# How does a nanobody grip a site that is both greasy and charged?

What does this patch of the target ask of a binder? The target is a MaoC-like domain-containing protein from Oceanospirillales, and the binder is a nanobody. Structures and outcomes alike are computed, not measured: a model generates each interface and a scoring step predicts its effect on binding.

Target: MVPFKWIIILSASEVIALRVIHSLEELDDSLGRPLAVSDWFEVDQQRIDAFAAVTGDRQWIHCDVERAVSESPYGTTIAHGYLVLSMIVTMAESCYRIDGFSSKLNYGLNRARFIQPVPCGSRVRARFVPQAIHYKGEGRYQLVTDVAIELEDRQEPACVAQSITLLMP

Starting nanobody: EVQLVESGGGLVQPGGSLRLSCTASGMISSINAMGWYRQAPGNQRELAATIASDGYTKYADSVKGRFTISRDKNTVYLQMNSLKPEDTAVYYCHLWQWYGSSSVDEYWGQGTQVTVSS

Backbone model:
Amino acid sequence: MVPFKWIIILSASEVIALRVIHSLEELDDSLGRPLAVSDWFEVDQQRIDAFAAVTGDRQWIHCDVERAVSESPYGTTIAHGYLVLSMIVTMAESCYRIDGFSSKLNYGLNRARFIQPVPCGSRVRARFVPQAIHYKGEGRYQLVTDVAIELEDRQEPACVAQSITLLMP
Amino acid sequence: EVQLVESGGGLVQPGGSLRLSCTASGMISSINAMGWYRQAPGNQRELAATIASDGYTKYADSVKGRFTISRDKNTVYLQMNSLKPEDTAVYYCHLWQWYGSSSVDEYWGQGTQVTVSS
């Protein structure tokens, strides 16, 4: 359900227009060019703690706020790299949609690289560039998208990935 | 294994300057930060300055404007100007490596003494 997530994503200072791709032909025409950039998402301690709880990764750099303030090179806790990577789905949903298919499967990644830690309280956003569409038979198409997860006020991204979406008839 | 070799400490009068250096050797990832932590007698170890691989810097409030951290590949420098008696501490070089979701590797130098006194 899209409408509620729209409301949560809107910051006090920004309004994001959803880019809608209406057909396979329109998607093909968009290859190699920036499709969408999401709004900024804060990565706060509550989000980090929740990810730690669900995955069991409670390393001090993520969860021990007092220790991180004194010992972390950033003066804060940092997000799990996989937390930041996992946010691709939410960030994509916030800024574009592909119509014309019955469903879309998060099929996997060709690659991912964690470039910079995301300090607690930082904002991230994702930039999406579709790169290729591969026909997989039976009306299915595999969409390959380059994703850069940008870290506010930093020159290098937090994470770069190449995601694979399976588009189902 | 990462090893850190520090130099540049010593005795200096108030208002003086020192330049610390630290060279890291071994297997160093592209995702890292280097810096200096200090521990004065009777105190906990505290961050003085850090610099990340992309040039992001962080300074303790007590040293801002007086200390400048810089980095050339695997060597980090701390230029310490306008030194005060309160800056007297053992300064430890620190290398911090991040490997994505699961671990932070930390390496510490042996420490170099900085003494600021009349």

Residues are numbered sequentially along each chain. The target's site mixes greasy surface (I61, I78, F114, I115), prolines (P73, P117) and aromatics (W60, Y74) with charges: acidic E71 and E156, basic R154. A binder must bury the first kind and pair or avoid the second.

How does the starting nanobody try? In CDR3, W96 and W98 cover much of the greasy surface, V104 rests on I61, and E106 sits near E71, a like charge. In CDR2, D54 forms a salt bridge with R154 while lying close to E156, and T50 hydrogen-bonds to the backbone of P73. In CDR1, I31 meets F114 and I115. Each variant below changes the running best, which at first is this design.

## 1. What if I31->L is joined with T50->I?

I31, in CDR1, lies against the target's F114 and I115. T50, in CDR2, touches P73 and hydrogen-bonds to its backbone. The pair is expected to hurt binding badly, so the starting design remains the running best. The variant's interface is not modelled with confidence, but isoleucine cannot make T50's side-chain hydrogen bond, which may be part of the cost.

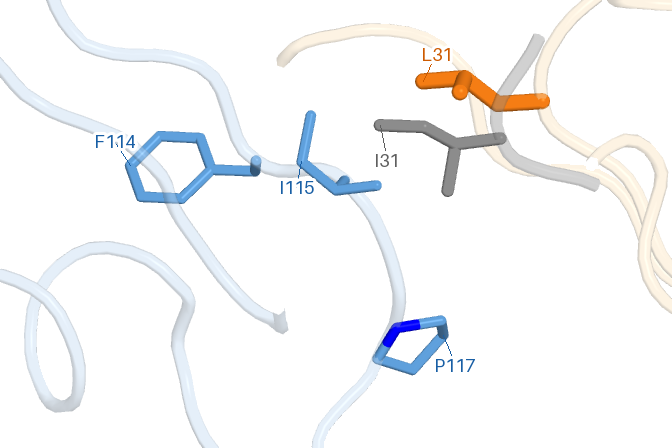
Close-up of I31->L near the target's F114, I115 and P117, with the old side chain gray, the new one orange and the target's residues blue. In every panel, a dashed line is a polar contact in that particular model; some don't hold up in repeat predictions, and the text doesn't count them.

## 2. Can CDR3 take S101->G + V104->T?

S101 only grazes the target, around D57, H62 and G81, while V104 sits on I61. This variant is predicted to destabilize the complex, and it is not carried forward. No reliable contacts are available for it. Threonine is more polar than valine, so a poorer match to greasy I61 is one plausible reason.

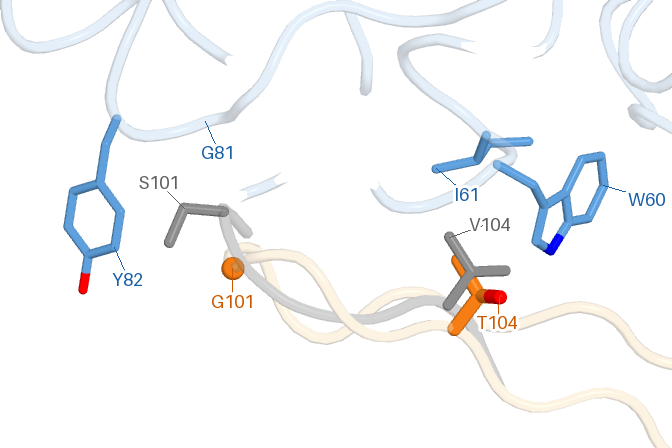
Close-up of S101->G and V104->T near the target's W60, I61, G81 and Y82.

## 3. What do smaller side chains do in Y56->V + W98->Y?

Y56, in CDR2, contacts the target's Y74 and R154. W98, in CDR3, covers I78, G81, F114, Q116 and P117. Together the substitutions are expected to hurt binding severely, and the running best stands. The model gives no trustworthy placement for either new side chain. Both are smaller than what they replace, so lost coverage is a likely factor, though the two effects cannot be separated.

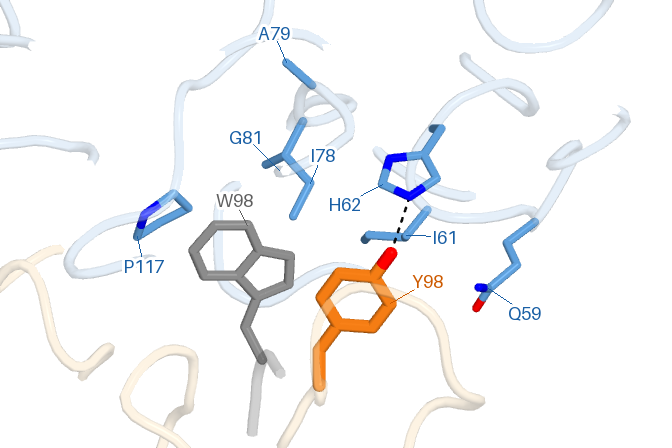
Close-up of W98->Y near the target's Q59, I61, H62, I78, A79, G81 and P117.

## 4. Does position 31 need a side chain at all, as I31->G asks?

I31 offers F114 and I115 a greasy surface; glycine offers no side chain. On its own, this substitution is predicted to destabilize the complex, clearly though not drastically, and I31 stays. The new interface is too uncertain to read, but losing greasy contact with the target is the simplest explanation.

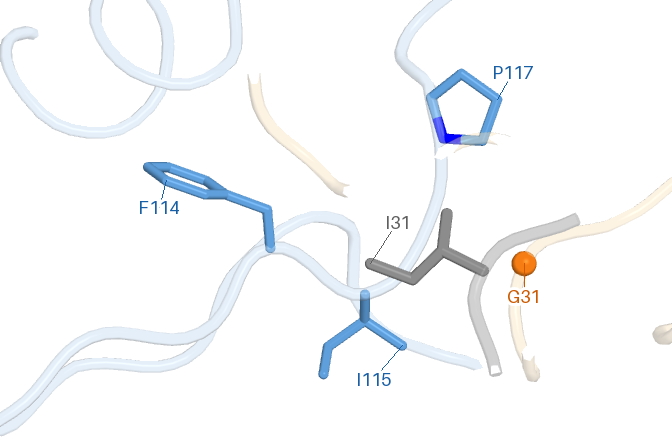
Close-up of I31->G near the target's F114, I115 and P117.

## 5. Would an aromatic ring in CDR1 work, with I31->F + S101->N?

The ring would replace I31 beside F114 and I115, while asparagine would replace S101, which makes only slight contact. The combination is expected to hurt a great deal, and the running best does not change. With no dependable pose, the contacts cannot say which substitution is responsible. Both new side chains are larger, so crowding is possible.

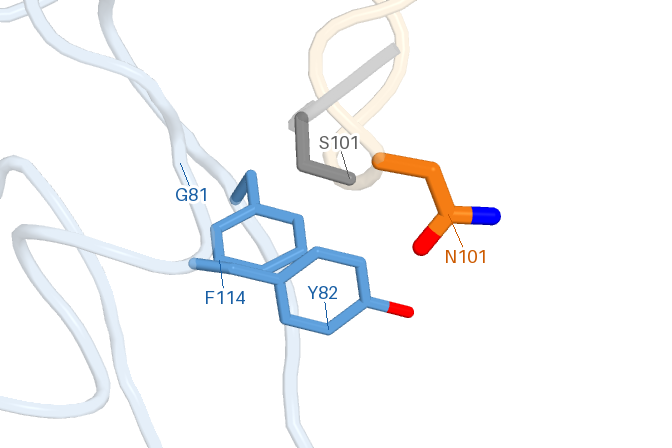
Close-up of S101->N, with the variant laid onto the earlier design's pose, near the target's G81, Y82 and F114.

## 6. What happens when two aromatics are trimmed, Y56->F + W96->F?

Y56 touches Y74 and R154; W96 reaches I61, P73, Y74, I78 and P117. The variant is predicted to stabilize the complex and becomes the running best. F56 keeps R154 but not Y74, and F96 keeps I61, P73 and Y74 but not I78 or P117. Elsewhere, S53 gains a hydrogen bond to E156, and I31 loses I115. The new hydrogen bond may contribute, but the contacts do not fully explain the gain or divide it between the two substitutions.

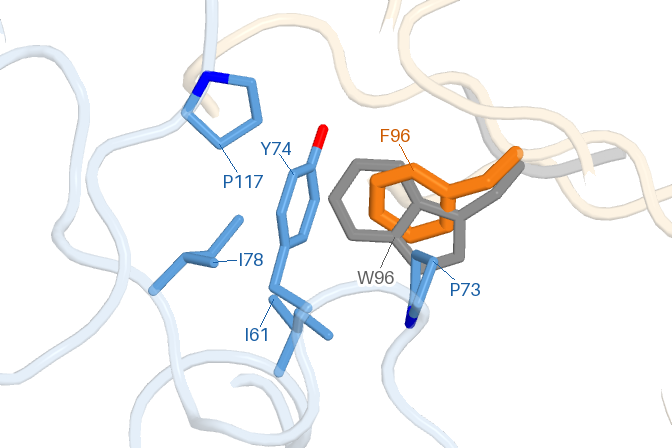
Close-up of W96->F near the target's I61, P73, Y74, I78 and P117.

## 7. Can S53->Y + V104->H add rings to this interface?

S53, in CDR2, now hydrogen-bonds to the target's E156. V104 rests on I61, and its backbone hydrogen-bonds to Q59. This variant is expected to hurt binding strongly, so F56 and F96 stay in place without the new pair. Its contacts cannot be resolved. Tyrosine is much bulkier than serine, and histidine is more polar than valine; either mismatch could matter.

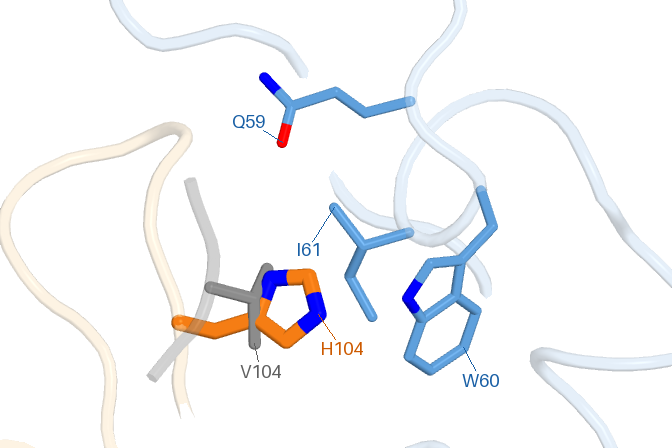
Close-up of V104->H near the target's Q59, W60 and I61.

## 8. Could S53->R + W98->N bring more polarity?

S53 again starts with its hydrogen bond to E156, and W98 covers H62, I78, H80, G81 and P117. The pair is predicted to destabilize the complex heavily, and the running best is kept. No clear interface emerges from the model. Arginine could in principle attract acidic E156, but asparagine gives up W98's broad aromatic surface, which may outweigh any such benefit.

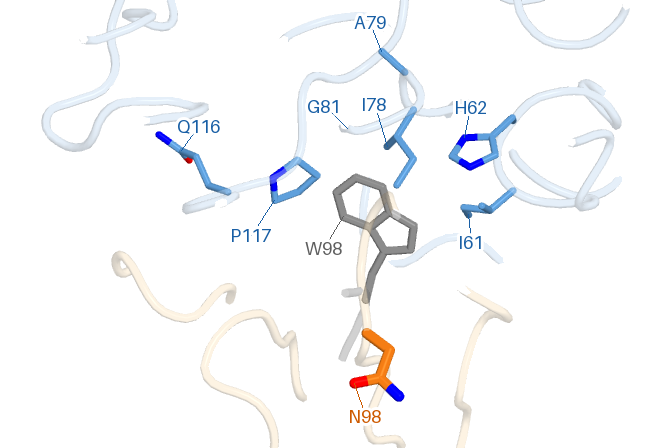
Close-up of W98->N near the target's I61, H62, I78, A79, G81, Q116 and P117.

## 9. Does I31->G behave differently on the new background?

Here I31 has no steady contact with the target, so it might seem expendable. Even so, the substitution is expected to hurt plainly, and I31 is retained. G31 merely grazes I115. F56 gains contact with Y74, but Y37 no longer rests on E71 and S53 loses its hydrogen bond to E156. Those losses fit the result, although the contacts do not show why a change at position 31 causes them.

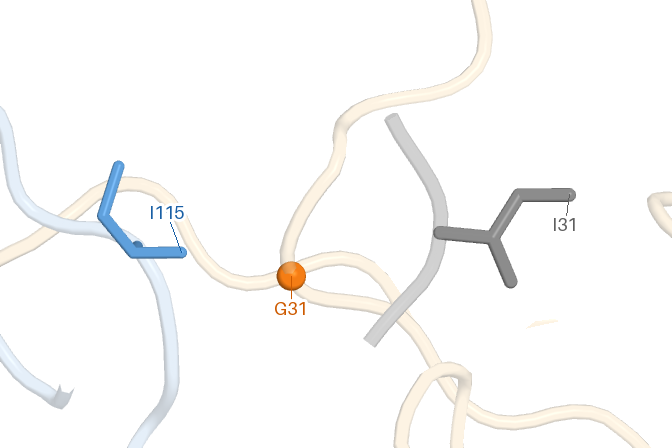
Close-up of I31->G near the target's I115, with the old binder laid onto the new pose.

## 10. Is there room for a side chain at G100, tested by G100->L?

G100, in CDR3, passes lightly by the target's G81, Y82 and F114. Leucine would put a greasy side chain there. The substitution is predicted to destabilize the complex severely, and glycine stays. Although the variant has no well-defined pose, its single substitution points to position 100, where added bulk probably does not fit.

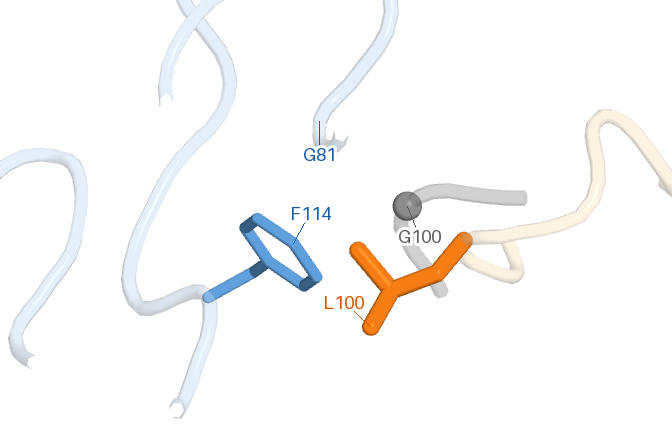
Close-up of G100->L near the target's G81 and F114.

## 11. What if a charge is removed with E106->Q?

E106, late in CDR3, makes only light contact with W60 in the running best; in the starting design it sat near acidic E71. The neutral replacement is expected to help, and it is carried forward. Q106 hydrogen-bonds to E71, Y37 gains a hydrogen bond to the backbone of S72, and L47 rests on P73. Glutamine keeps the polarity but sheds the negative charge, which likely suits an acidic neighbour better.

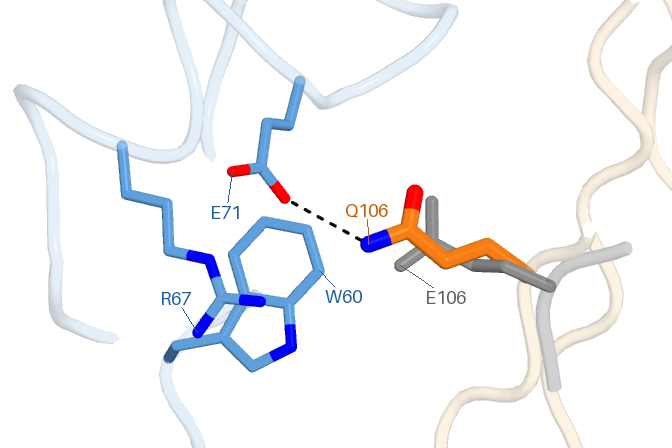
Close-up of E106->Q near the target's W60, R67 and E71.

## 12. How much rests on D54, tested by D54->A?

D54, in CDR2, has a salt bridge with R154, hydrogen bonds to Q116 and to the backbone of Q155, and contact with E156. Its removal is predicted to destabilize the complex drastically, so D54 remains. The model cannot place the altered interface confidently. Alanine has neither the charge nor the polar group to replace these interactions, which is the probable reason.

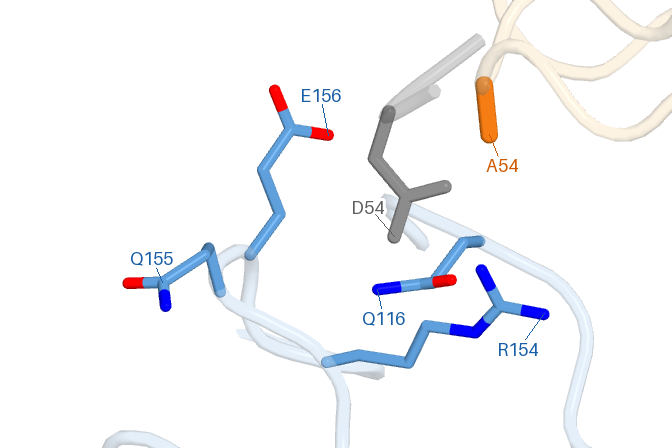
Close-up of D54->A near the target's Q116, R154, Q155 and E156.

## 13. Does S101->G matter when tried alone?

S101 now leans on the target's Y82. Its substitution is expected to be neutral, leaving predicted binding about where it was, and the running best is unchanged. G101 makes only slight contact with D57 and Q59. The serine side chain therefore appears to contribute little here.

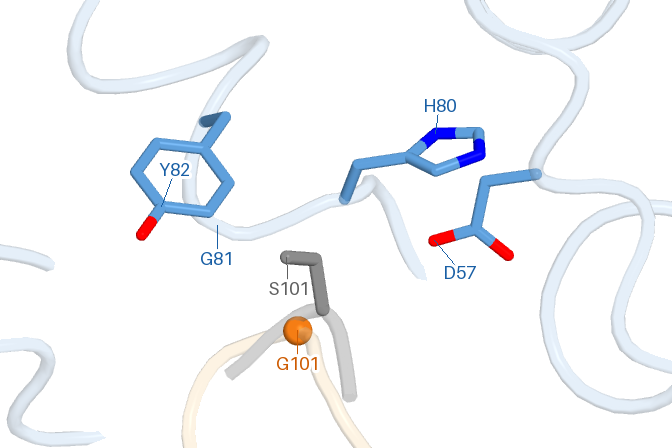
Close-up of S101->G near the target's D57, H80, G81 and Y82.

## 14. Can S103->L find a greasy partner?

S103, in CDR3, lightly touches Q59. The leucine variant is expected to hurt binding badly and is set aside. L103 finds no steady contact. I31 gains I115 and P117, and F56 gains Y74, but N32 loses P117, L47 loses P73, and S53 loses its hydrogen bond to E156. A greasy side chain without a partner gains little, and the shifted contacts elsewhere may add to the cost.

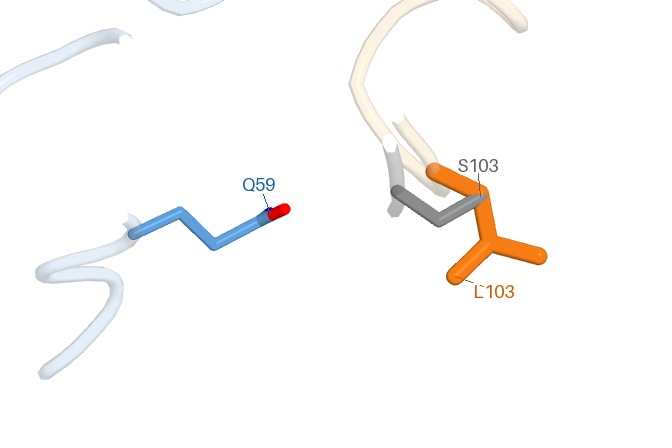
Close-up of S103->L near the target's Q59.

## 15. What do S30->T + K58->N change in the first two loops?

S30, in CDR1, has no steady contact with the target, while K58, in CDR2, rests on Y74 and G75. The variant is predicted to stabilize the complex and becomes the running best. T30 still has no steady contact, whereas N58 hydrogen-bonds to the backbone of P73 and Y74; N32 loses P117. The contacts point to N58 as the likelier source of the gain, but the substitutions are not tested apart.

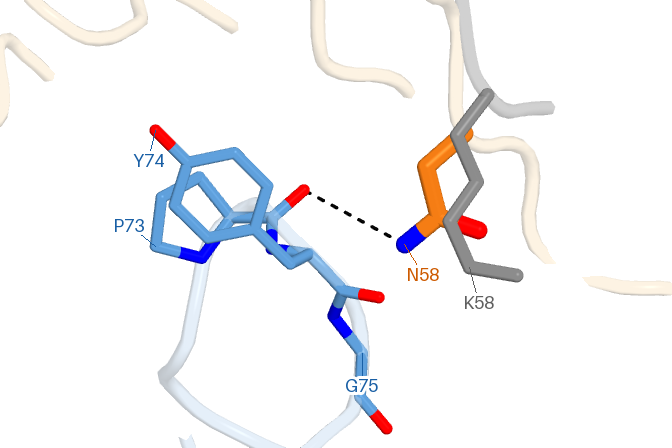
Close-up of K58->N near the target's P73, Y74 and G75.

## Which design comes out best?

The last variant is the overall best. It carries S30->T, Y56->F, K58->N, W96->F and E106->Q, and is predicted to bind far better than the starting design, through an interface modelled with moderate confidence.

Final nanobody: EVQLVESGGGLVQPGGSLRLSCTASGMISTINAMGWYRQAPGNQRELAATIASDGFTNYADSVKGRFTISRDKNTVYLQMNSLKPEDTAVYYCHLFQWYGSSSVDQYWGQGTQVTVSS

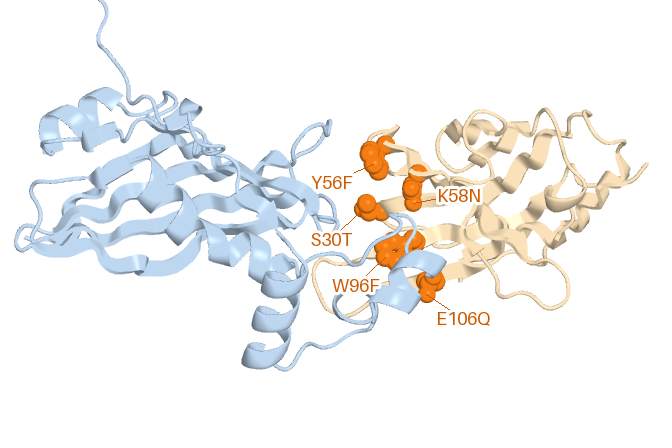
The whole final complex, with the target pale blue, the binder pale orange and the side chains that differ from the start as orange spheres.

## So what does this target want from a binder?

Which positions hold the greasy side? The predictions favor phenylalanine at 96 against I61, P73 and Y74, tryptophan at 98 against I78 and P117, and valine at 104 against W60 and I61. Alternatives at 98 and 104 all do worse, though always alongside another substitution. I31 is also worth keeping: glycine alone is unfavorable on two backgrounds, even when I31 shows no steady contact.

Which positions handle polarity and charge? D54 has the clearest case, because R154 wants a negative partner and alanine alone is very costly. Near E71, neutral glutamine at 106 is favored over glutamate. Asparagine at 58 suits the exposed backbone of P73 and Y74, and T50 and S53 offer small polar side chains, though their replacements are tested only in pairs.

What should be avoided? Leucine is strongly disfavored at both 100 and 103, so glycine and serine are the safer choices there. Position 101 tolerates glycine, so it looks like a poor place to seek large gains by trimming.